# Mutating a nanobody against prefoldin subunit 4

The target is probable prefoldin subunit 4 from Dictyostelium discoideum.

Target sequence: MSKTMIEKVDEVLETEVCAADQKMINLFGRLNNRKHELMREKKAKQEDLEKATDSQDDLFIADDDSKFKYSMGEAFLEVNKEDAESLIEKYINKLEEDIKKIDSDINDINEKHKELKVILYAKFKNSINLEE

Starting nanobody, numbered sequentially along the chain: QVQLVESGGGVVQPGRSLRLSCAASGFTLPSSYAGWYRQAPGKQRELVARIRPEIGLANYADSVKGRFTISRDNSKNTMYLQMNSLKPEDTAVYYCAALGEVDDDGYGSYWGQGTQVTVSS

Here is the predicted structure of the unmutated complex.
């Protein structure tokens, strides 16, 4: 008895997702979450930087014998103008360094995202959407 | 030893332009903070413009926004203030200022001697 098999004909079949593919998809998502956390942190540091540089402008024109209160956690120190100039410049330098590090980390994530997109879209084409 | 010298001041008519220069000697103008201040007769010294060039963060007094531009030429260790559309209210002594290192772990402000700008007809 010859049986006619009805075959599903000629759809381009999607490739199977293996464990390595799933690890790459999960990595993409974790990096994306980290990127958005970094963007929020950067915004907060930029706001602090703007306030600190505005305070620095006011400090330049203050009288040489002025005293200032500098915040250290829950306490304040009274400092002279020269010490205040040093403290605020060091604080601003730290903020600038932090922003540079954040930008570098975001760039590294963007590069890794590009690499993952090339691999995953080449294999899965339109069956996957890697949204940033 | 550390010296900031302003130049380029003068007497000009309203609506004209001047370019001030601030040359540093005895230290390299820092990448951190440099700017221009002015003091009119009988008034307190006020910020005109300052720049933190490494991140491009500039601040201008409201009265000069859109008319003045601060810039630096690191190869000449010199800071500039381009002053366009000058008004009589801009008449003042203009000072350049910068932070310089004091000892190996501190900072202090340094000032030039000032250059007179007079805007009158």

Every structure and binding outcome here is a computed prediction, and nothing has been measured.

## 1. Tyr33Lys + Asp105Tyr + Tyr107Ser + Gly108Lys

What do these mutations do to the starting nanobody, our first template?

Result: The predicted effect is strongly negative. In the template, Tyr33 lies against target Gln56, Asp57 and Phe60, and Tyr107 against target Ser86 and Glu89. The mutant cannot be placed reliably on the target. Losing these rings may matter, but no mutation is isolated.

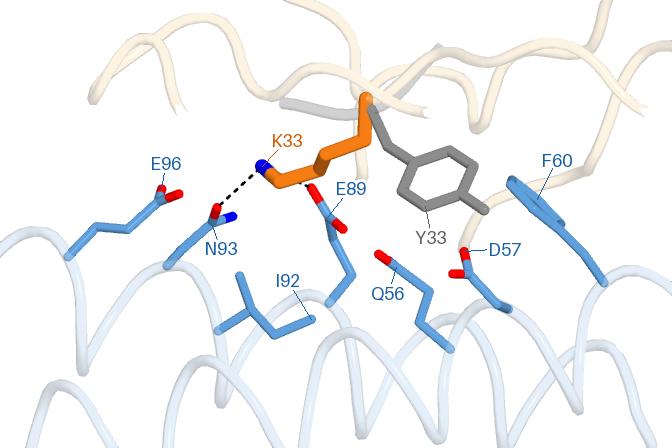
Tyr33Lys near target Gln56, Asp57 and Phe60, with the old side chain gray, the new one orange and target residues blue. Throughout, dashed lines are the polar contacts of just the one model drawn; the description keeps to bonds found in a majority of the models.

## 2. Arg52Thr + Leu99Val + Tyr107Thr + Ser109His

How do three smaller side chains and a histidine fare?

Result: Their predicted effect is strongly negative, leaving no dependable binding geometry. The template's Arg52, in CDR2, forms salt bridges with target Glu89 and Glu96. Threonine lacks both the charge and the reach, a plausible contributor.

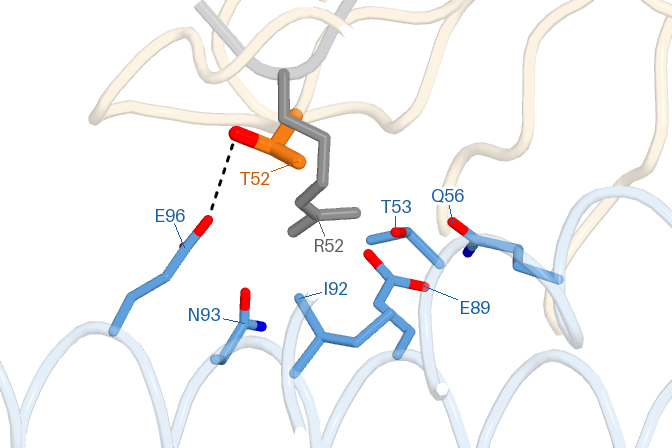
Arg52Thr beside target Gln56, Glu89 and Glu96.

## 3. Tyr33Met + Pro53Ile + Glu54Leu + Leu57Thr

What if CDR1 and CDR2 change together?

Result: A large negative effect is predicted. In the template, Glu54 pairs with target Lys100, and Leu57 rests on target Leu49 and Thr53. The mutant's placement is too uncertain to show which change is responsible.

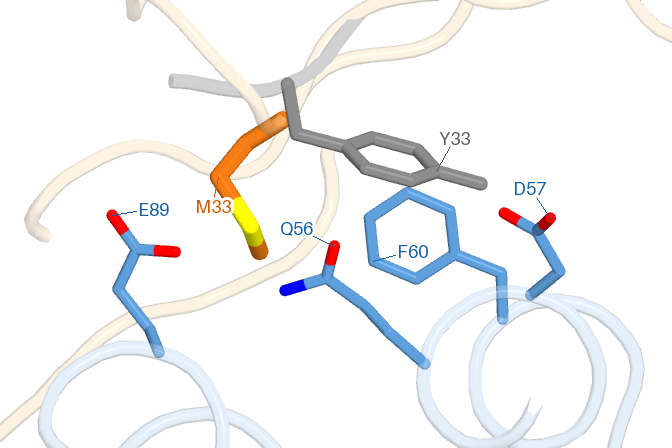
Tyr33Met with target Gln56, Asp57 and Phe60.

## 4. Leu99Ser

Does side-chain size matter at this CDR3 position?

Result: The predicted effect is neutral, and the template stays. Leucine touches target Phe60 and Glu89, while serine keeps only Phe60. The extra bulk appears dispensable.

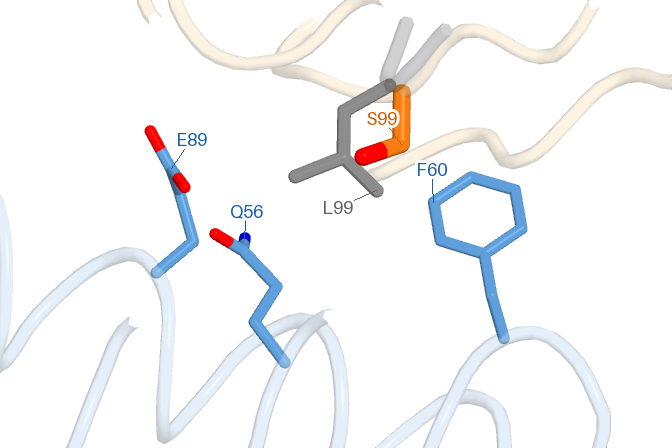
Leu99Ser near target Phe60 and Glu89.

## 5. Ser32Asn

What does an amide do here in CDR1?

Result: The predicted effect is positive, and this mutant becomes the template. Serine only grazes target Glu89, whereas asparagine hydrogen-bonds to it. Binder Tyr107 also gains contact with target Lys90. A little more reach toward Glu89 may be what helps.

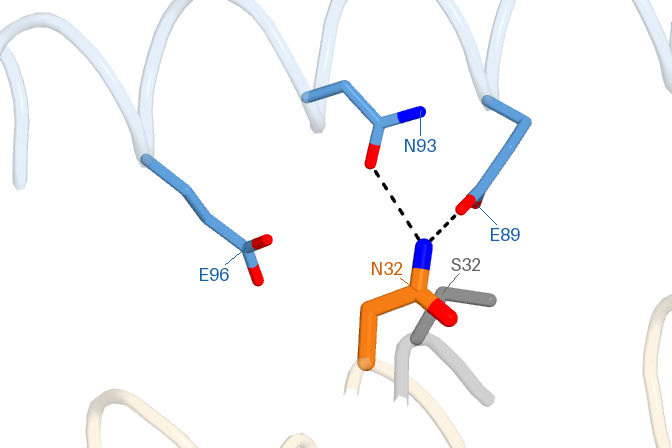
Ser32Asn beside target Glu89, Asn93 and Glu96.

## 6. Leu57Ile

Does moving a side-chain branch in CDR2 matter?

Result: The effect is predicted to be neutral, so leucine stays. Isoleucine retains target Leu49 but loses Thr53, suggesting some latitude in hydrophobic shape.

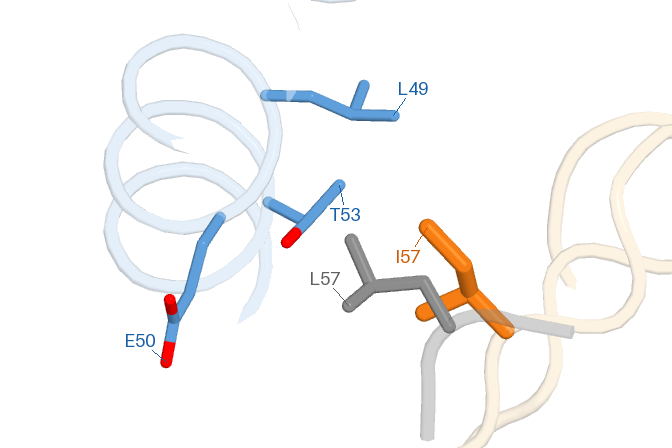
Leu57Ile near target Leu49 and Thr53.

## 7. Asn32Glu

What happens with an acid at position 32?

Result: The predicted effect is neutral, and asparagine remains. Glutamate replaces the hydrogen bond to target Glu89 with packing, despite their like charges. That hydrogen bond alone is therefore unlikely to explain asparagine's advantage over serine.

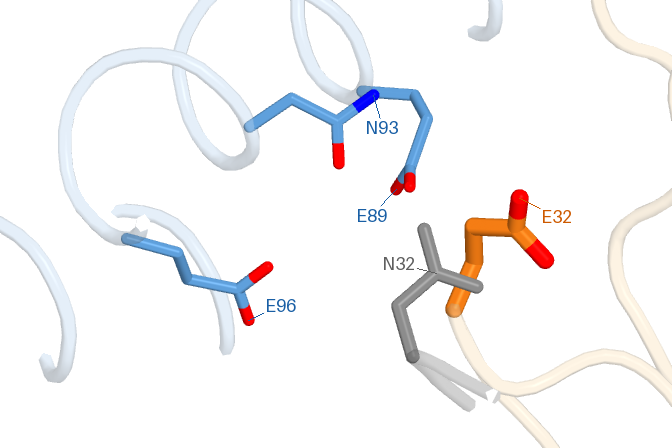
Asn32Glu with target Glu89, Asn93 and Glu96.

## 8. Tyr33Met + Ile55Leu + Tyr107Val + Ser109Leu

How do nonpolar replacements across all three loops fare?

Result: Their predicted effect is negative. Met33 keeps target Phe60 but loses Gln56, and Leu55 trades target Leu49 for Ile99. Val107 and Leu109 give up hydrogen bonds to target Asn93 and Glu85, respectively. Binder Tyr37 and Ala97 also lose touch with Phe60. The cost cannot be assigned to one mutation.

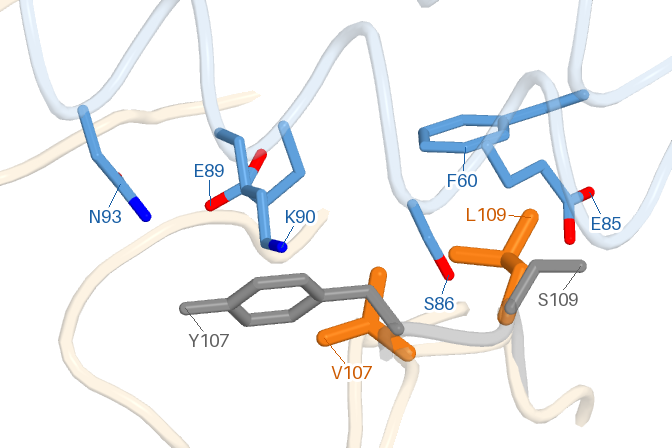
Tyr107Val + Ser109Leu near target Phe60, Glu85, Glu89 and Asn93.

## 9. Ile55Tyr

What does an aromatic ring do at this CDR2 position?

Result: A neutral effect is predicted, leaving the template unchanged. Isoleucine contacts target Leu49 and Glu96. Tyrosine keeps Leu49, reaches Ile99 and hydrogen-bonds to Gln46. Binder Arg50 and Arg52 lose hydrogen bonds, which may offset these gains.

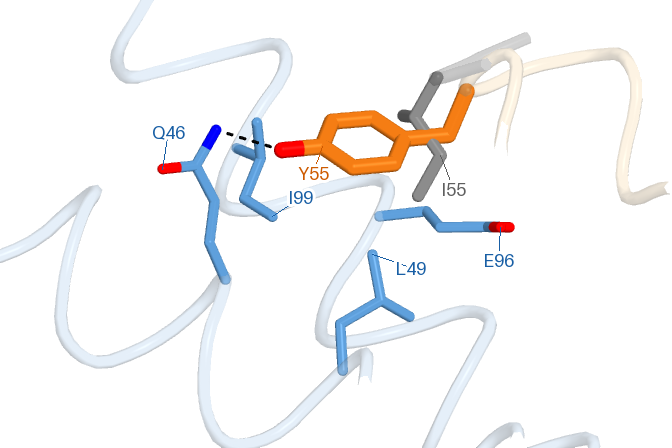
Ile55Tyr among target Gln46, Leu49, Glu96 and Ile99.

## 10. Tyr33Met + Glu54Leu + Gly108Lys + Ser109Leu

What follows from removing an acid and adding a lysine among nonpolar replacements?

Result: Overall, the predicted effect is neutral, and nothing is carried forward. Leu54 exchanges the salt bridge to target Lys100 for packing along Glu96, Glu97 and Lys100. Binder Lys108 forms a salt bridge with target Glu82, while Met33 and Leu109 touch target Phe60. Gains and losses may cancel.

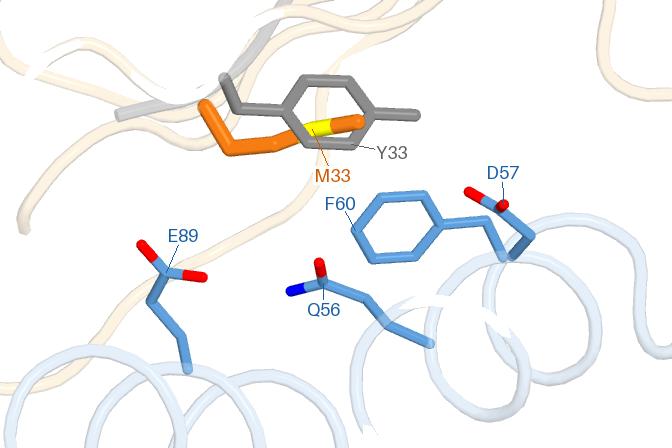
Tyr33Met beside target Gln56, Asp57 and Phe60.

## 11. Asn32His

How does histidine compare with asparagine?

Result: Its predicted effect is strongly negative. Asparagine hydrogen-bonds to target Glu89, but the histidine mutant has no credible docked position. Since serine and glutamate are both accommodated, the rigid ring may fit poorly.

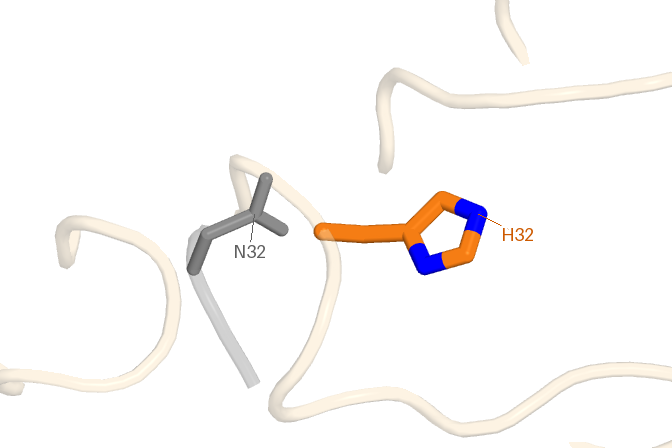
Asn32His, with the template overlaid on the mutant's pose.

## 12. Arg52His + Leu57Ile + Gly106Asp + Tyr107Asn

What comes of altering CDR2 and CDR3 this way?

Result: The predicted effect is large and negative, with no trustworthy pose. Histidine is shorter than arginine and mostly uncharged, so it probably cannot maintain the salt bridges to target Glu89 and Glu96. Binder Asp106 also brings negative charge toward an acidic surface. Only Leu57Ile is known to be neutral alone.

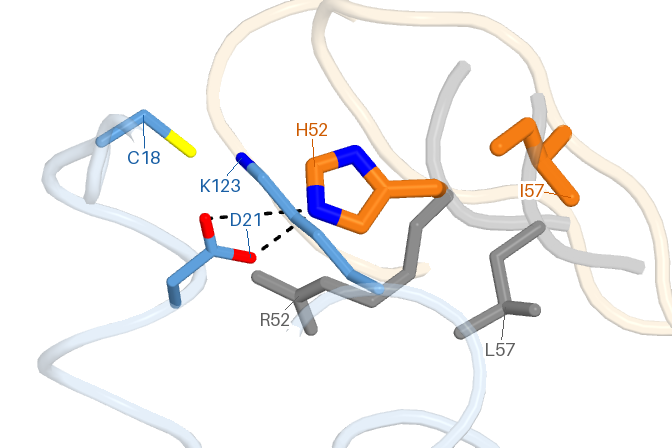
Arg52His + Leu57Ile near target Cys18, Asp21 and Lys123, with the template overlaid on the mutant's pose.

## 13. Glu54Tyr + Leu99Glu + Gly106His + Ser109Asn

What if CDR2 loses a glutamate while CDR3 gains polar groups?

Result: A strongly negative effect is predicted, and the complex is uncertain. The template's Leu99 touches target Phe60 and Glu89. Serine is tolerated there, but glutamate could bury a charge beside another acid. The other mutations may contribute too.

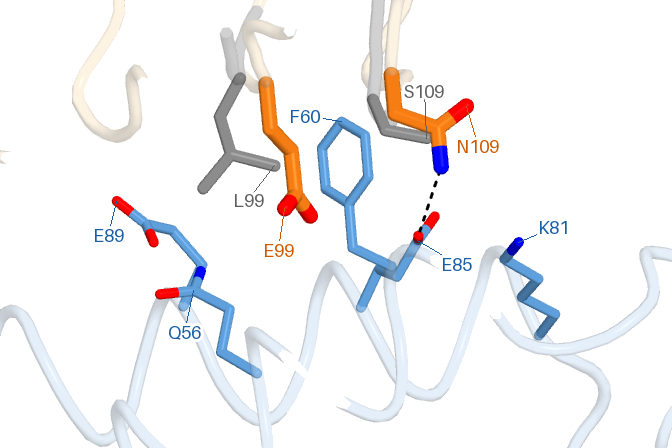
Leu99Glu + Ser109Asn near target Phe60, Glu85 and Glu89.

## 14. Leu29Gly + Pro53Ile + Tyr107Val + Ser109Leu

How does the CDR3 pair from mutant 8 behave with different partners?

Result: The predicted effect is positive, making this the new template. Val107 keeps target Ser86 and Glu89 but loses Lys90 and Asn93. Leu109 stays against target Phe60 without serine's hydrogen bond to Glu85. Positions 29 and 53 make no lasting target contact before or after, so the contacts do not explain the gain. A change in loop shape or flexibility is possible.

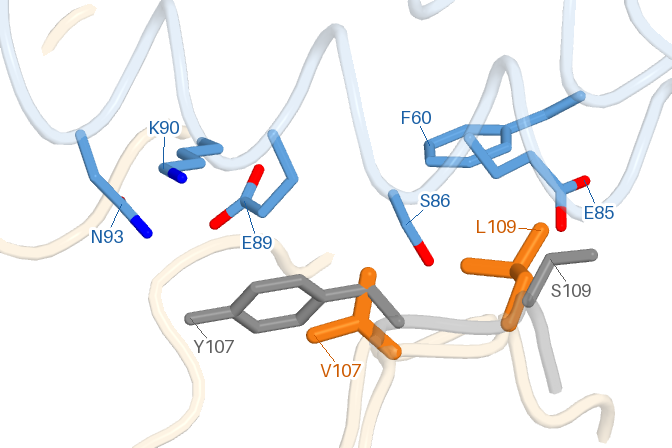
Tyr107Val + Ser109Leu beside target Phe60, Glu85, Ser86 and Glu89.

## 15. Tyr33Met + Ala34Met + Leu57Ile + Glu101Gln

What do adjacent methionines and two conservative changes bring?

Result: Their predicted effect is neutral, and the template stands. Met33 retains only target Phe60, Ile57 loses target Leu49, and positions 34 and 101 stay off the interface. Binder Val107 disengages, perhaps balanced by new hydrogen bonds from Asn32 to target Glu89 and from Tyr37 to target Asp57.

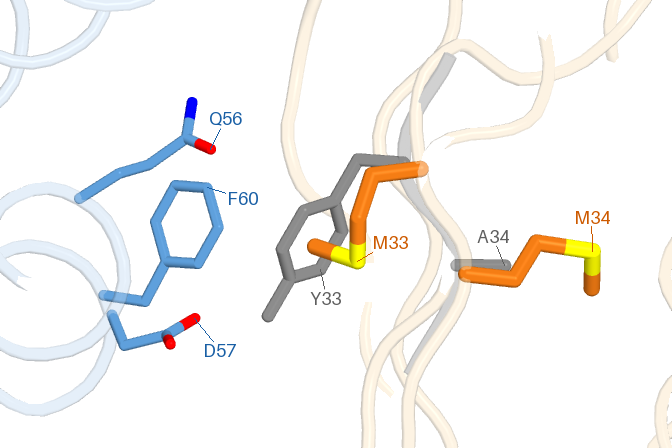
Tyr33Met + Ala34Met near target Gln56, Asp57 and Phe60.

## 16. Tyr33Met

What does this recurring mutation do alone?

Result: Its predicted effect is slightly negative. Methionine still meets target Phe60 but loses tyrosine's contact with Gln56 and hydrogen bond to Asp57. Binder Val107 again lets go. New contacts elsewhere, including framework Arg45 against target Ile61, may limit the cost.

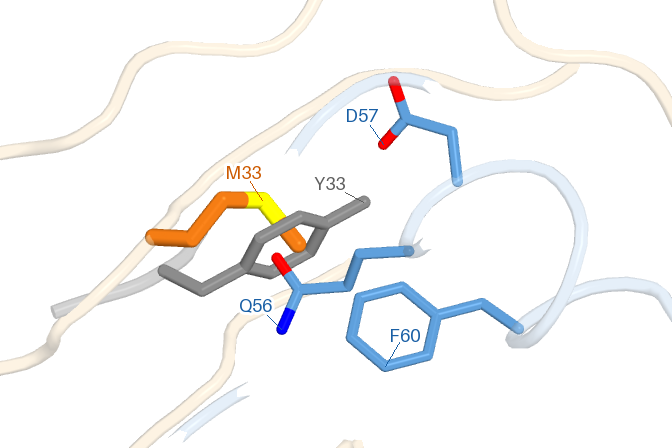
Tyr33Met alongside target Gln56, Asp57 and Phe60.

## 17. Arg50Tyr + Ile55Leu + Val107His + Gly108His

How do three aromatic rings and a leucine fare?

Result: The predicted effect is strongly negative, and no reliable complex emerges. The template's Arg50 forms salt bridges with target Asp54 and Asp57, which tyrosine cannot replace. That loss is a reasonable suspect, although the histidines could also disturb CDR3.

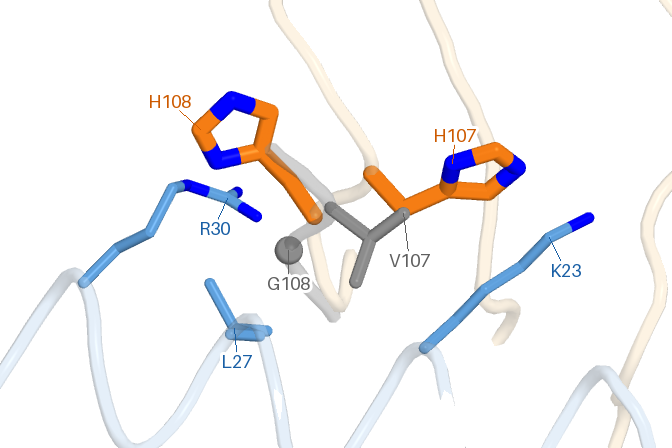
Val107His + Gly108His near target Lys23, Leu27 and Arg30, with the template overlaid on the mutant's pose.

## 18. Tyr33Met + Glu54Leu + Ile55Leu + Ala58Ile

What happens when Met33 accompanies a more hydrophobic CDR2?

Result: A slightly positive effect is predicted, and this mutant becomes the template. Leu54 gives up the salt bridge to target Lys100 and lies along Glu96, Glu97 and Lys100. Leu55 leaves target Leu49, keeps Glu96 and adds Ile99 and Lys100. Ile58 has no steady contact, and Met33 keeps only target Phe60. The leucines may suit the hydrocarbon stems of these charged residues, but their contribution is not isolated.

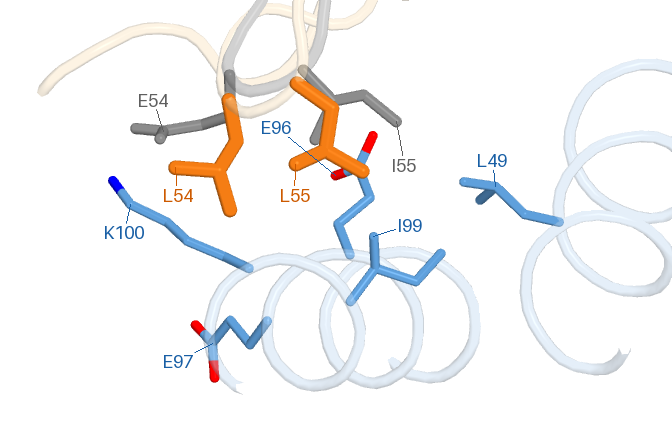
Glu54Leu + Ile55Leu among target Leu49, Glu96, Glu97, Ile99 and Lys100.

## The final design and the target's preferences

Mutant 18 is the best design overall, predicted to be far better than the start, with moderate confidence in its interface. It carries Leu29Gly + Ser32Asn + Tyr33Met + Pro53Ile + Glu54Leu + Ile55Leu + Ala58Ile + Tyr107Val + Ser109Leu.

Final sequence: QVQLVESGGGVVQPGRSLRLSCAASGFTGPSNMAGWYRQAPGKQRELVARIRILLGLINYADSVKGRFTISRDNSKNTMYLQMNSLKPEDTAVYYCAALGEVDDDGVGLYWGQGTQVTVSS

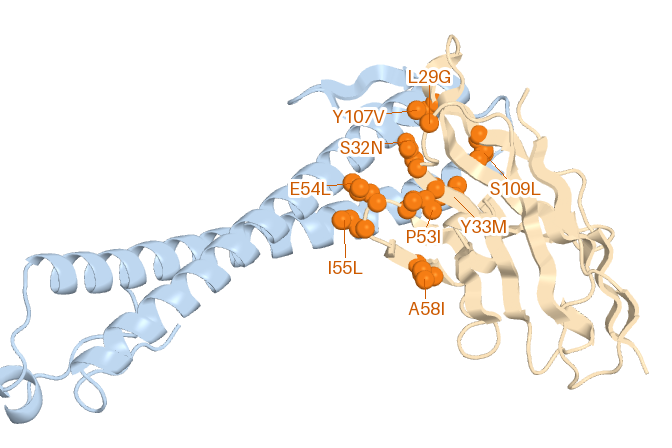
The final complex, with the target pale blue, the binder pale orange and side chains that differ from the start as orange spheres.

The predictions favor arginines at binder positions 50 and 52, facing the target's acidic helices at Asp57, Glu89 and Glu96. Every mutant replacing either fares far worse, though always alongside other mutations. At binder position 32, asparagine or glutamate is favored over serine beside target Glu89.

They also favor nonpolar packing around target Phe60 and Ile61, supplied by binder Met33, Tyr37, Leu99 and Leu109. Tyrosine is slightly preferred at 33 when compared directly, and serine suffices at 99. In CDR2, leucines at 54 and 55 fit the target helix from Glu96 to Lys100, while Leu57 covers target Leu49 and Asn59 hydrogen-bonds to target Asp57.

The predictions argue against histidine at binder position 32. Less certainly, because the evidence comes from combined mutations, they disfavor removing either arginine or placing a charge at 33 or 99, next to target Phe60.